A phenylalanine juts from a helix of the target, a DUF559 domain-containing protein from Modestobacter, offering an aromatic surface with aspartates close by. A minibinder of 82 residues lies against this helix and the neighbouring strands.

Target sequence: MLDPRAQSRPESLTRYWLGTSDLPAPELQLPVTDRRGRVVAHGDLGYSRWKVLLEYEGRQHAEAGQFDRDIDRYSLMAAGGWLVLRFARRHLTGPWTVVNRTRGALLSQGWRPGQG

Starting binder: MSEEELRAFLFAIAHRAGELVEDNEEDYERAGRIMLKARYAPDVEKVKEELKKFLKELIEKNKGNKKVVSRLKHLLRRVEAQ

Structure prediction before any mutation:
Amino acid sequence: MLDPRAQSRPESLTRYWLGTSDLPAPELQLPVTDRRGRVVAHGDLGYSRWKVLLEYEGRQHAEAGQFDRDIDRYSLMAAGGWLVLRFARRHLTGPWTVVNRTRGALLSQGWRPGQG
Amino acid sequence: MSEEELRAFLFAIAHRAGELVEDNEEDYERAGRIMLKARYAPDVEKVKEELKKFLKELIEKNKGNKKVVSRLKHLLRRVEAQ
Repeated sequence: MLDPRAQSRPESLTRYWLGTSDLPAPELQLPVTDRRGRVVAHGDLGYSRWKVLLEYEGRQHAEAGQFDRDIDRYSLMAAGGWLVLRFARRHLTGPWTVVNRTRGALLSQGWRPGQG
Repeated sequence: MSEEELRAFLFAIAHRAGELVEDNEEDYERAGRIMLKARYAPDVEKVKEELKKFLKELIEKNKGNKKVVSRLKHLLRRVEAQ
């Protein structure tokens, strides 16, 4: 029997943990839009209704110019109302951090238990 | 910069600060609270001052890590320019 977590992608693992929690089921491959409705990013996993996007740390030690571009990117997403959760590998050893931080983000974006 | 643009900017700066210090759970959570204040608190200038104070505290707290300090100082400079 194959372990579902053997699929190895962080988004597959976090999708599994979120899907087996009391939180809403996350969406895959969602367009992230700015205030004007333009697509400014594509997310592998998130919640369009509450504008929560989950990102996974890939190149944390980006060059100096990339640090500025990340500030600008996050600002643009925040201006569109998005809250981005970024997880490092150490956060993916179990469900607790992912589920708890996602719950906090959803609550802060207007989700209430029982809404779906 | 409009108030909404300033709020998004402060949100992003707090977000980046939290990522730089995420190994300290208390500092990570404080960054998250500032992010929420940037979006929802009524007085954005008070949030800006709180964020500057937070960044200065993080710089002092992380003196032994030159890369982190350099990036925190960069964030502080960006906020001060507003």

Every structure and binding verdict here comes from computation, not from experiment. Mutations are always in the binder, and each round is compared with the running best, initially the starting design.

Round 1 changes Y to R at position 28, where the second helix rests a tyrosine against target R101. The mutation is predicted to be neutral and is not kept. The arginine finds no lasting partner, and binder R71 loses its hydrogen bond to the backbone of target A62, so these contacts seem dispensable here.

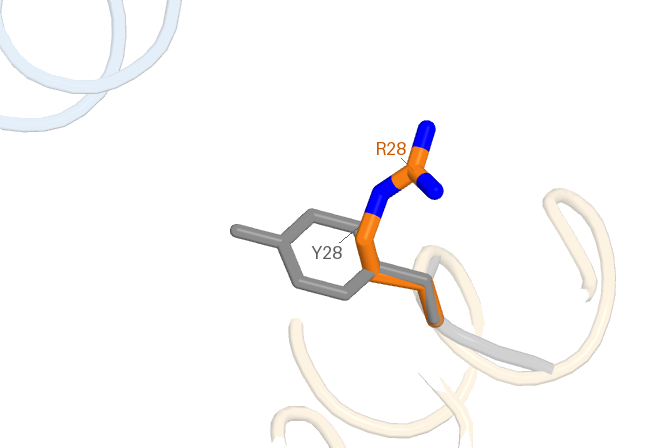
Y to R at position 28, with the old binder overlaid on the new pose, old side chain gray, new one orange, and no target residue (blue in other close-ups) near enough to draw. In every panel, a dashed line is a polar contact in that particular model; some don't hold up in repeat predictions, and the text doesn't count them.

Round 2 tries R to I at position 71, in the fourth helix. The arginine bonds to the backbone of target A62 and leans on target F67, the jutting phenylalanine. The prediction is deleterious. Isoleucine still meets F67 but cannot make the hydrogen bond. Since that bond vanishes harmlessly in round 1, arginine's reach or charge may matter more.

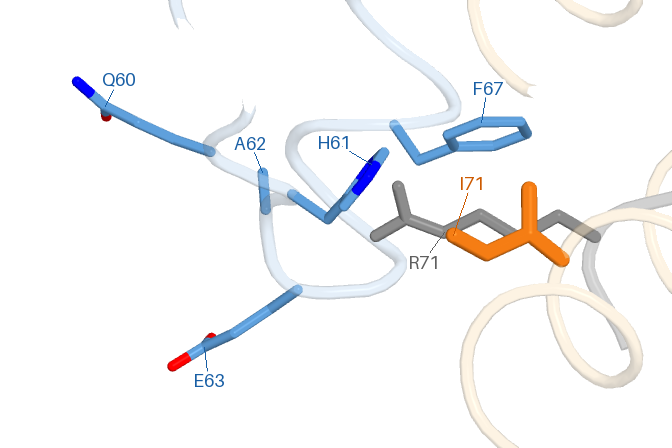
R to I at position 71, near target A62 and F67.

Round 3 combines E to P at position 25 with R to K at position 39, both in the second helix. E25 forms a salt bridge with target R101, while R39 touches target G81 and hydrogen-bonds to Q109 and the backbone of A78 and W82. The pair is predicted to be strongly deleterious, and no reliable binding mode emerges. Proline may disturb the helix, and lysine lacks arginine's spread of hydrogen-bond donors.

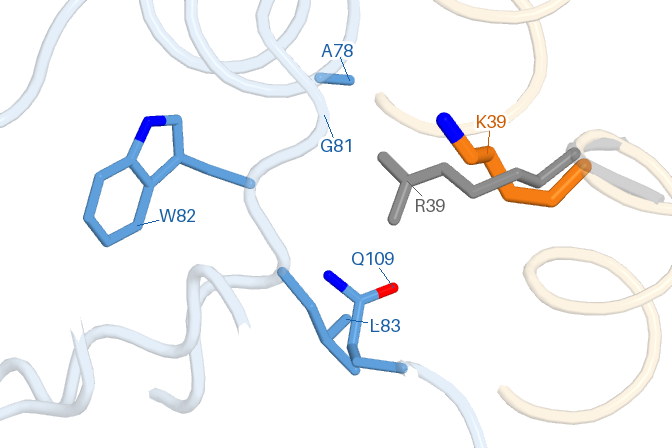
R to K at position 39, overlaid on the earlier pose, with target A78, G81, W82 and Q109.

Round 4 makes E to K at position 22, a loop residue that lies near target E57 and holds target R90 through a salt bridge and a backbone hydrogen bond. A strongly deleterious effect is predicted. The binder's placement becomes uncertain, plausibly because a positive charge now faces R90.

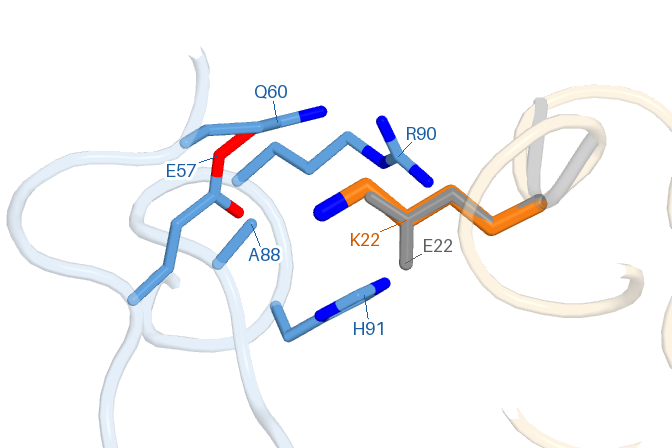
E to K at position 22, overlaid on the earlier pose, with target E57, R90 and H91.

Round 5 pairs H to L at position 15 with R to Y at position 39. H15, in the first helix, touches target Y74 and V84 and bonds to the V84 backbone, while R39 bonds around target A78, W82 and Q109. Together they are predicted to be strongly deleterious, leaving no convincing pose. Leucine's side chain cannot hydrogen-bond and tyrosine offers only a hydroxyl, so either could be responsible.

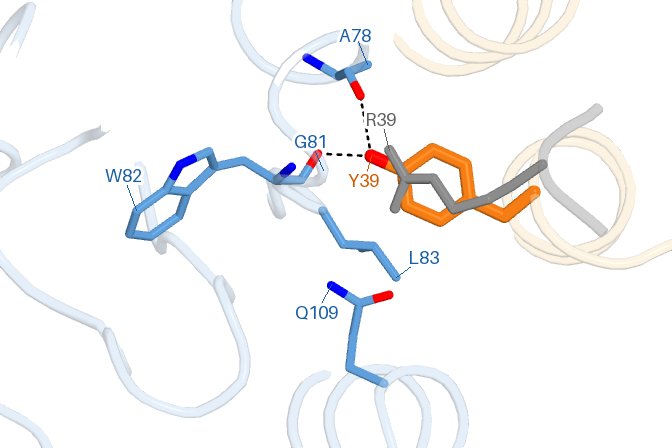
R to Y at position 39, beside target A78, W82 and Q109.

Round 6 brings R to Y at position 16 and E to L at position 22. R16, in the first helix, covers target F67, I71 and Y74 and pairs with D70, though it is near the like charge of R86. E22 pairs with target R90. This variant is predicted to be strongly deleterious. The tyrosine keeps the packing and the leucine reaches target H91, but both salt bridges go, and binder E19 and L20 lose target Y74 and F67 respectively. Packing seems a poor substitute for charge pairing.

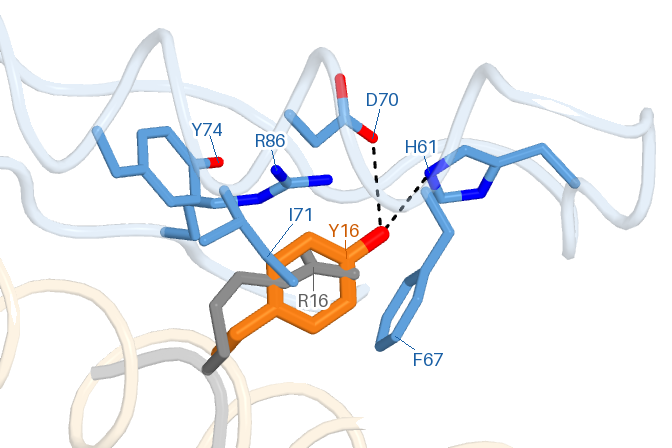
R to Y at position 16, among target F67, D70, I71 and Y74.

Round 7 tests H to S at position 15 and E to H at position 19. H15 bonds to the backbone of target V84, and E19, a turn further along, bonds to and rests on target Y74 while pairing with R86. The predicted effect is deleterious. Serine only grazes V84, and the new histidine moves to target L85 and R86, bonding to the R86 backbone. Binder E22 and D23 gain contacts with target R101 and R90 respectively, apparently too little to offset letting go of Y74.

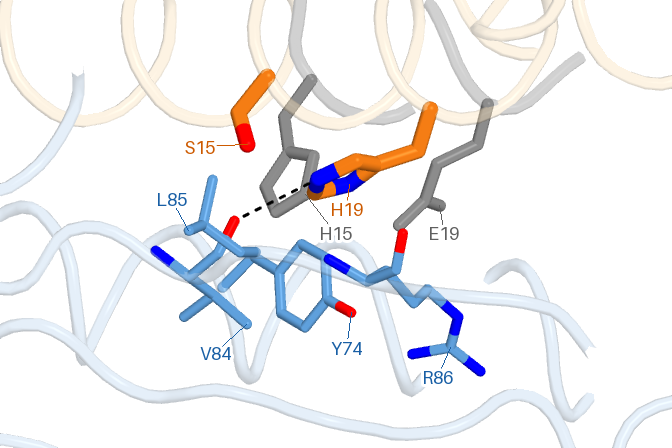
H to S at position 15 and E to H at position 19, with target Y74, V84, L85 and R86.

Round 8 introduces E to P at position 4 and A to L at position 8, early in the first helix. E4 pairs with target R35, and A8 fits against target A78 and A79. The combination is predicted to be strongly deleterious, with no dependable docking. Proline removes the charge, and leucine may be too large for an alanine's space.

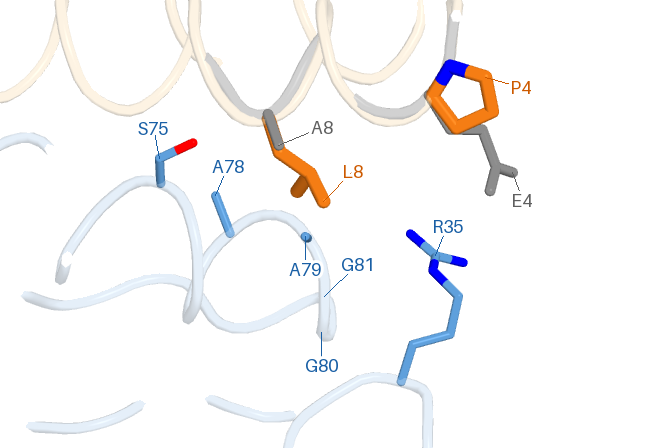
E to P at position 4 and A to L at position 8, overlaid on the earlier pose, with target R35, A78 and A79.

Round 9 is L to D at position 20, where the first helix touches target F67. Strongly deleterious is the predicted verdict. No trustworthy complex forms in the model, probably because a carboxylate is costly to bury against an aromatic ring.

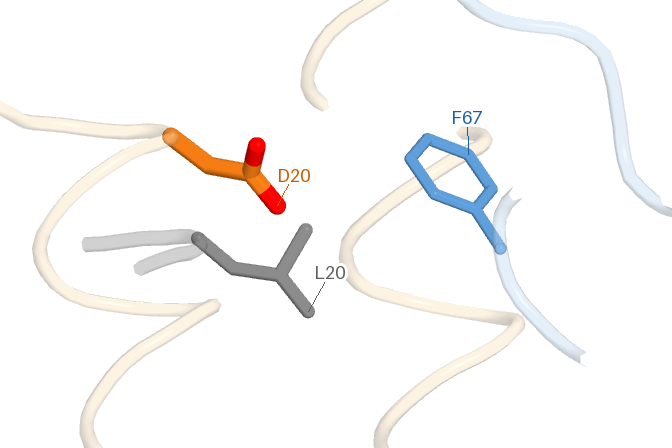
L to D at position 20, next to target F67.

Round 10 makes Y to K at position 40, a second-helix residue that just brushes target Q109. It is predicted to be neutral, and the running best stands. Lysine has no persistent partner, and binder E19 stops packing against target Y74. Position 40 appears peripheral.

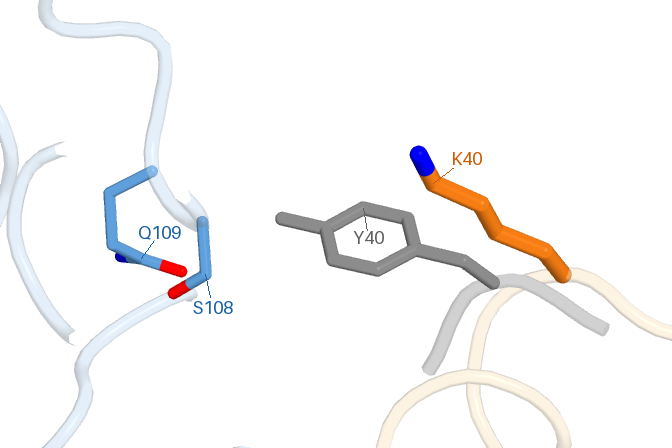
Y to K at position 40, near target S108 and Q109.

Round 11 joins E to Y at position 19 with R to Q at position 71. E19 engages target Y74 and R86, and R71 engages target A62 and F67. The prediction is strongly deleterious, and the pose is unresolved. Added bulk at 19 or lost reach at 71 could contribute, as could the missing charges.

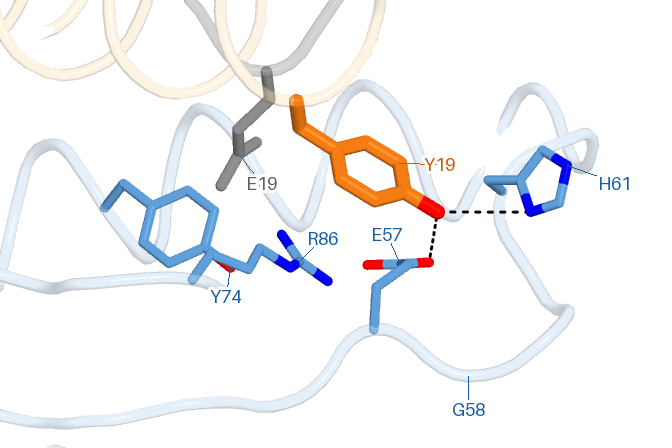
E to Y at position 19, near target E57, Y74 and R86.

Round 12 changes only E to A at position 25, the partner of target R101. This is predicted to be strongly deleterious. The binder has no well-defined placement, and since alanine suits helices, the lost negative charge is the likelier cause.

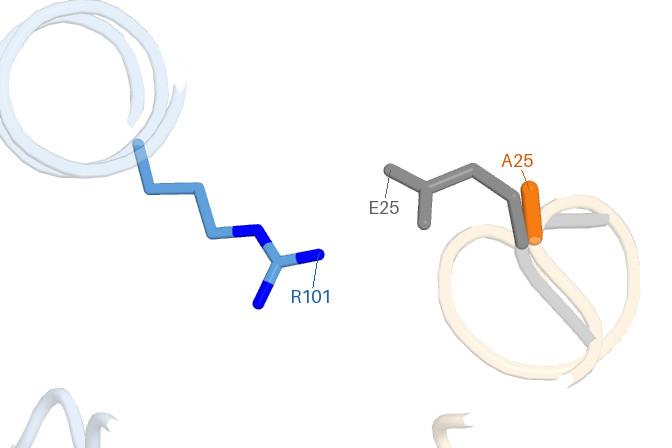
E to A at position 25, overlaid on the earlier pose, with target R101.

Round 13 combines R to Y at position 16 with R to F at position 71. Both arginines touch target F67, with R16 also pairing with target D70 and R71 bonding to target A62. A strongly deleterious result is predicted. Both rings reach F67 and binder E19 gains packing against target R86, but the arginines' polar links disappear, as does binder L20's contact with F67. Aromatic rings alone seem not to satisfy this patch.

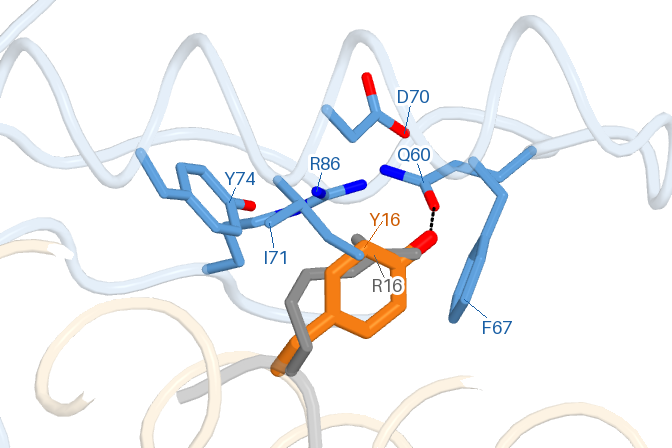
R to Y at position 16, with target F67, D70, Y74 and R86.

Round 14 tries E to N at position 4 and R to Q at position 78. E4 pairs with target R35, and R78, in the fourth helix, with target D68 and D72. The pair is predicted to be strongly deleterious, giving no credible pose. Amides can hydrogen-bond but cannot form salt bridges, a possible weakness at either position.

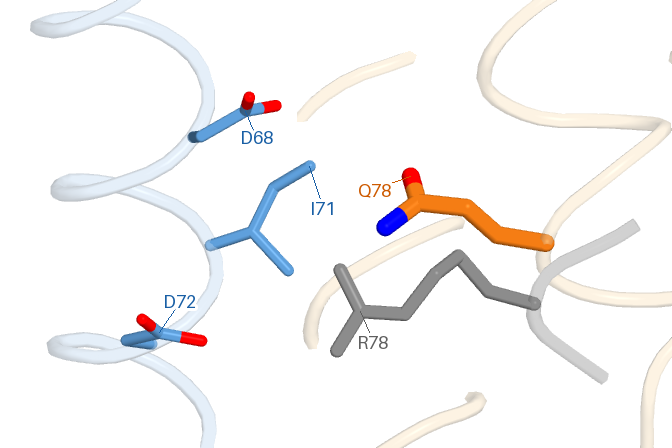
R to Q at position 78, facing target D68, I71 and D72.

Round 15 makes H to N at position 15, where histidine touches target Y74 and V84 and bonds to the V84 backbone. The mutation is predicted to be beneficial and becomes the running best. Asparagine keeps the backbone bond and the Y74 contact, while binder M35 gains target L83 and binder R78 gains target I71. A smaller side chain that still reaches the strand may let the binder settle closer.

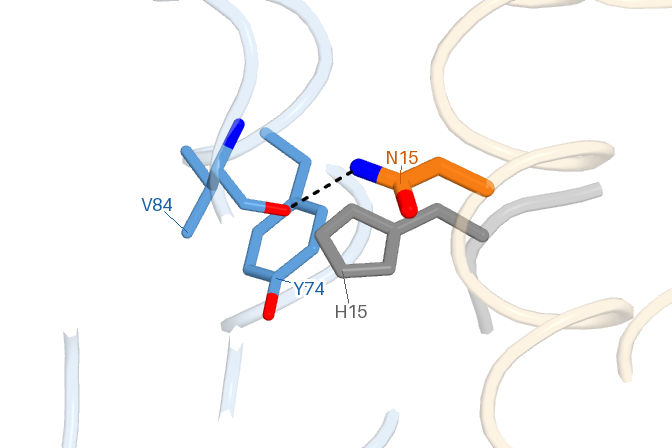
H to N at position 15, beside target Y74 and V84.

Round 16, now carrying N15, adds R to A at position 71 and R to F at position 78. R71 rests on target F67, and R78 touches target I71 and pairs with D68 and D72. The predicted outcome is strongly deleterious, and the docking is uncertain. The fourth helix probably misses its positive charges beside these aspartates.

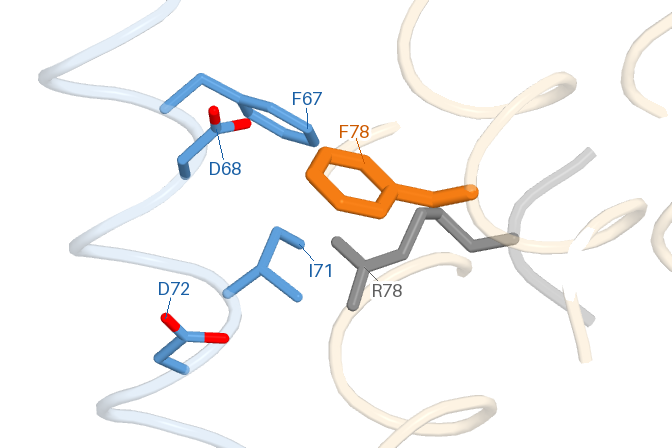
R to F at position 78, with target D68, I71 and D72.

Round 17 tests E to Q at position 19 and Y to E at position 28. E19 bonds to and leans on target Y74, and Y28 lies against target R101. Together they are predicted to be strongly deleterious, with no settled pose. The contacts do not explain this well, since glutamine can still hydrogen-bond and glutamate might suit R101.

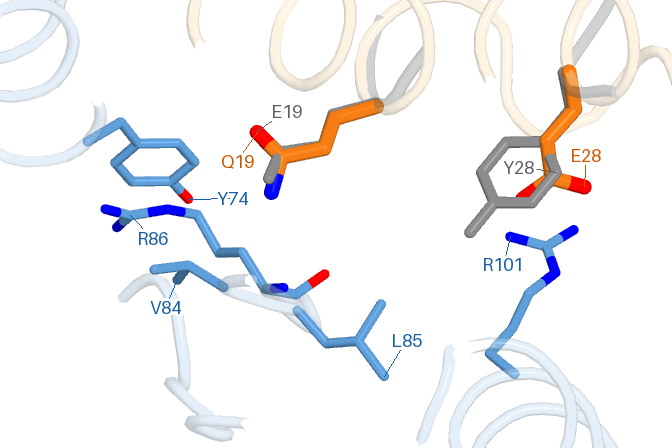
E to Q at position 19 and Y to E at position 28, overlaid on the earlier pose, with target Y74, R86 and R101.

Round 18 pairs A to I at position 8 with E to K at position 22. A8 sits against target A78 and A79. In the running best, E22 pairs with target R90 and R101, bonds to H91 and makes a backbone hydrogen bond with R101. The prediction is strongly deleterious, and no reliable complex appears. The lysine alone has a similar effect in round 4, so isoleucine's share is unknown.

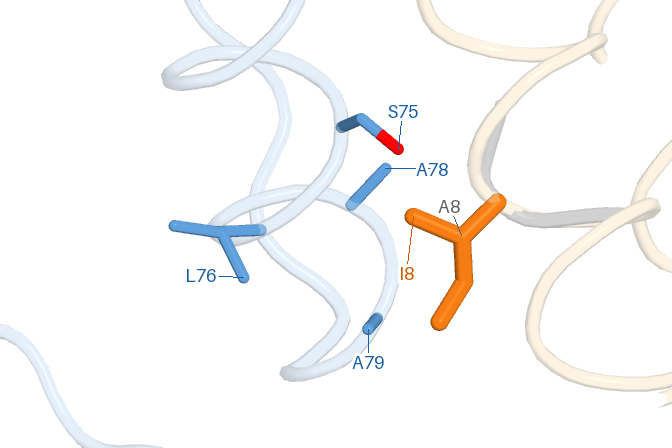
A to I at position 8, overlaid on the earlier pose, with target S75, A78 and A79.

Round 19 makes E to D at position 5 and E to D at position 22. E5, in the first helix, has no regular partner, while E22 engages target R90, H91 and R101. The pair is predicted to be beneficial and is kept. D5 forms a salt bridge with target R35, and D22 retains the glutamate's bonds while also packing against R101. Shorter acids may place their charges better, though neither mutation can be credited alone.

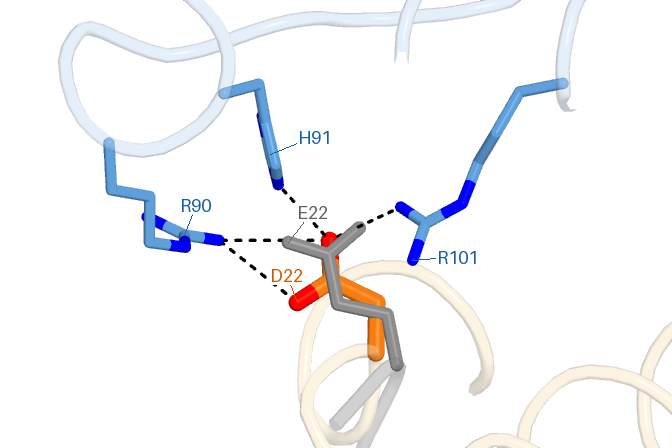
E to D at position 22, among target R90, H91 and R101.

The overall best carries D5, N15 and D22. Its modelled interface is confident, and it is predicted to be a large improvement on the start.

Final binder: MSEEDLRAFLFAIANRAGELVDDNEEDYERAGRIMLKARYAPDVEKVKEELKKFLKELIEKNKGNKKVVSRLKHLLRRVEAQ

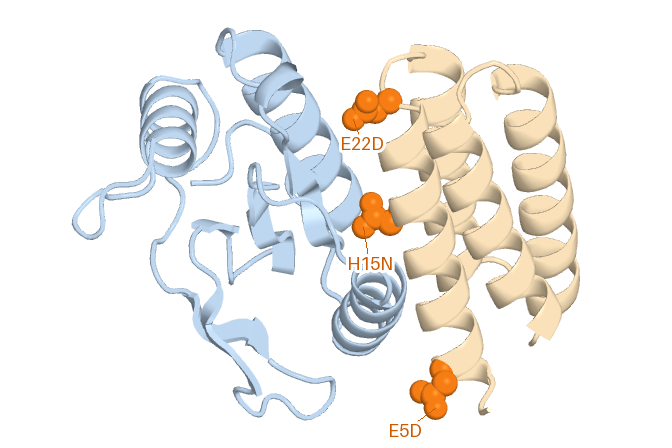
The final complex, target pale blue and binder pale orange, with side chains that differ from the start as orange spheres.

For this target, the predictions favor a nonpolar centre bordered by matched charges. In the final model, binder A8, F11, A12 and M35 cover target Y74, S75, A78, A79 and L83, while binder R16, R71, H74 and L75 surround target F67. A compact hydrogen-bonding side chain, asparagine, suits position 15 beside the target's V84 backbone.

Acids are favored at binder positions 4 and 5 for target R35, at 19 for target Y74, and at 22 for target R90, H91 and R101. Arginine is favored at 71, and appears to suit 78 opposite target D68 and D72, and 39 by target A78 and Q109, although these latter positions change only in pairs. Binder L20 and E25 are worth retaining despite lacking steady contacts in the final model, whereas positions 28 and 40 each tolerate a basic residue.

The predictions argue against a positive charge at 22, an acid at 20 and removing the acid at 25. More tentatively, they discourage bulk at 8 and trading the interface arginines for aromatic rings.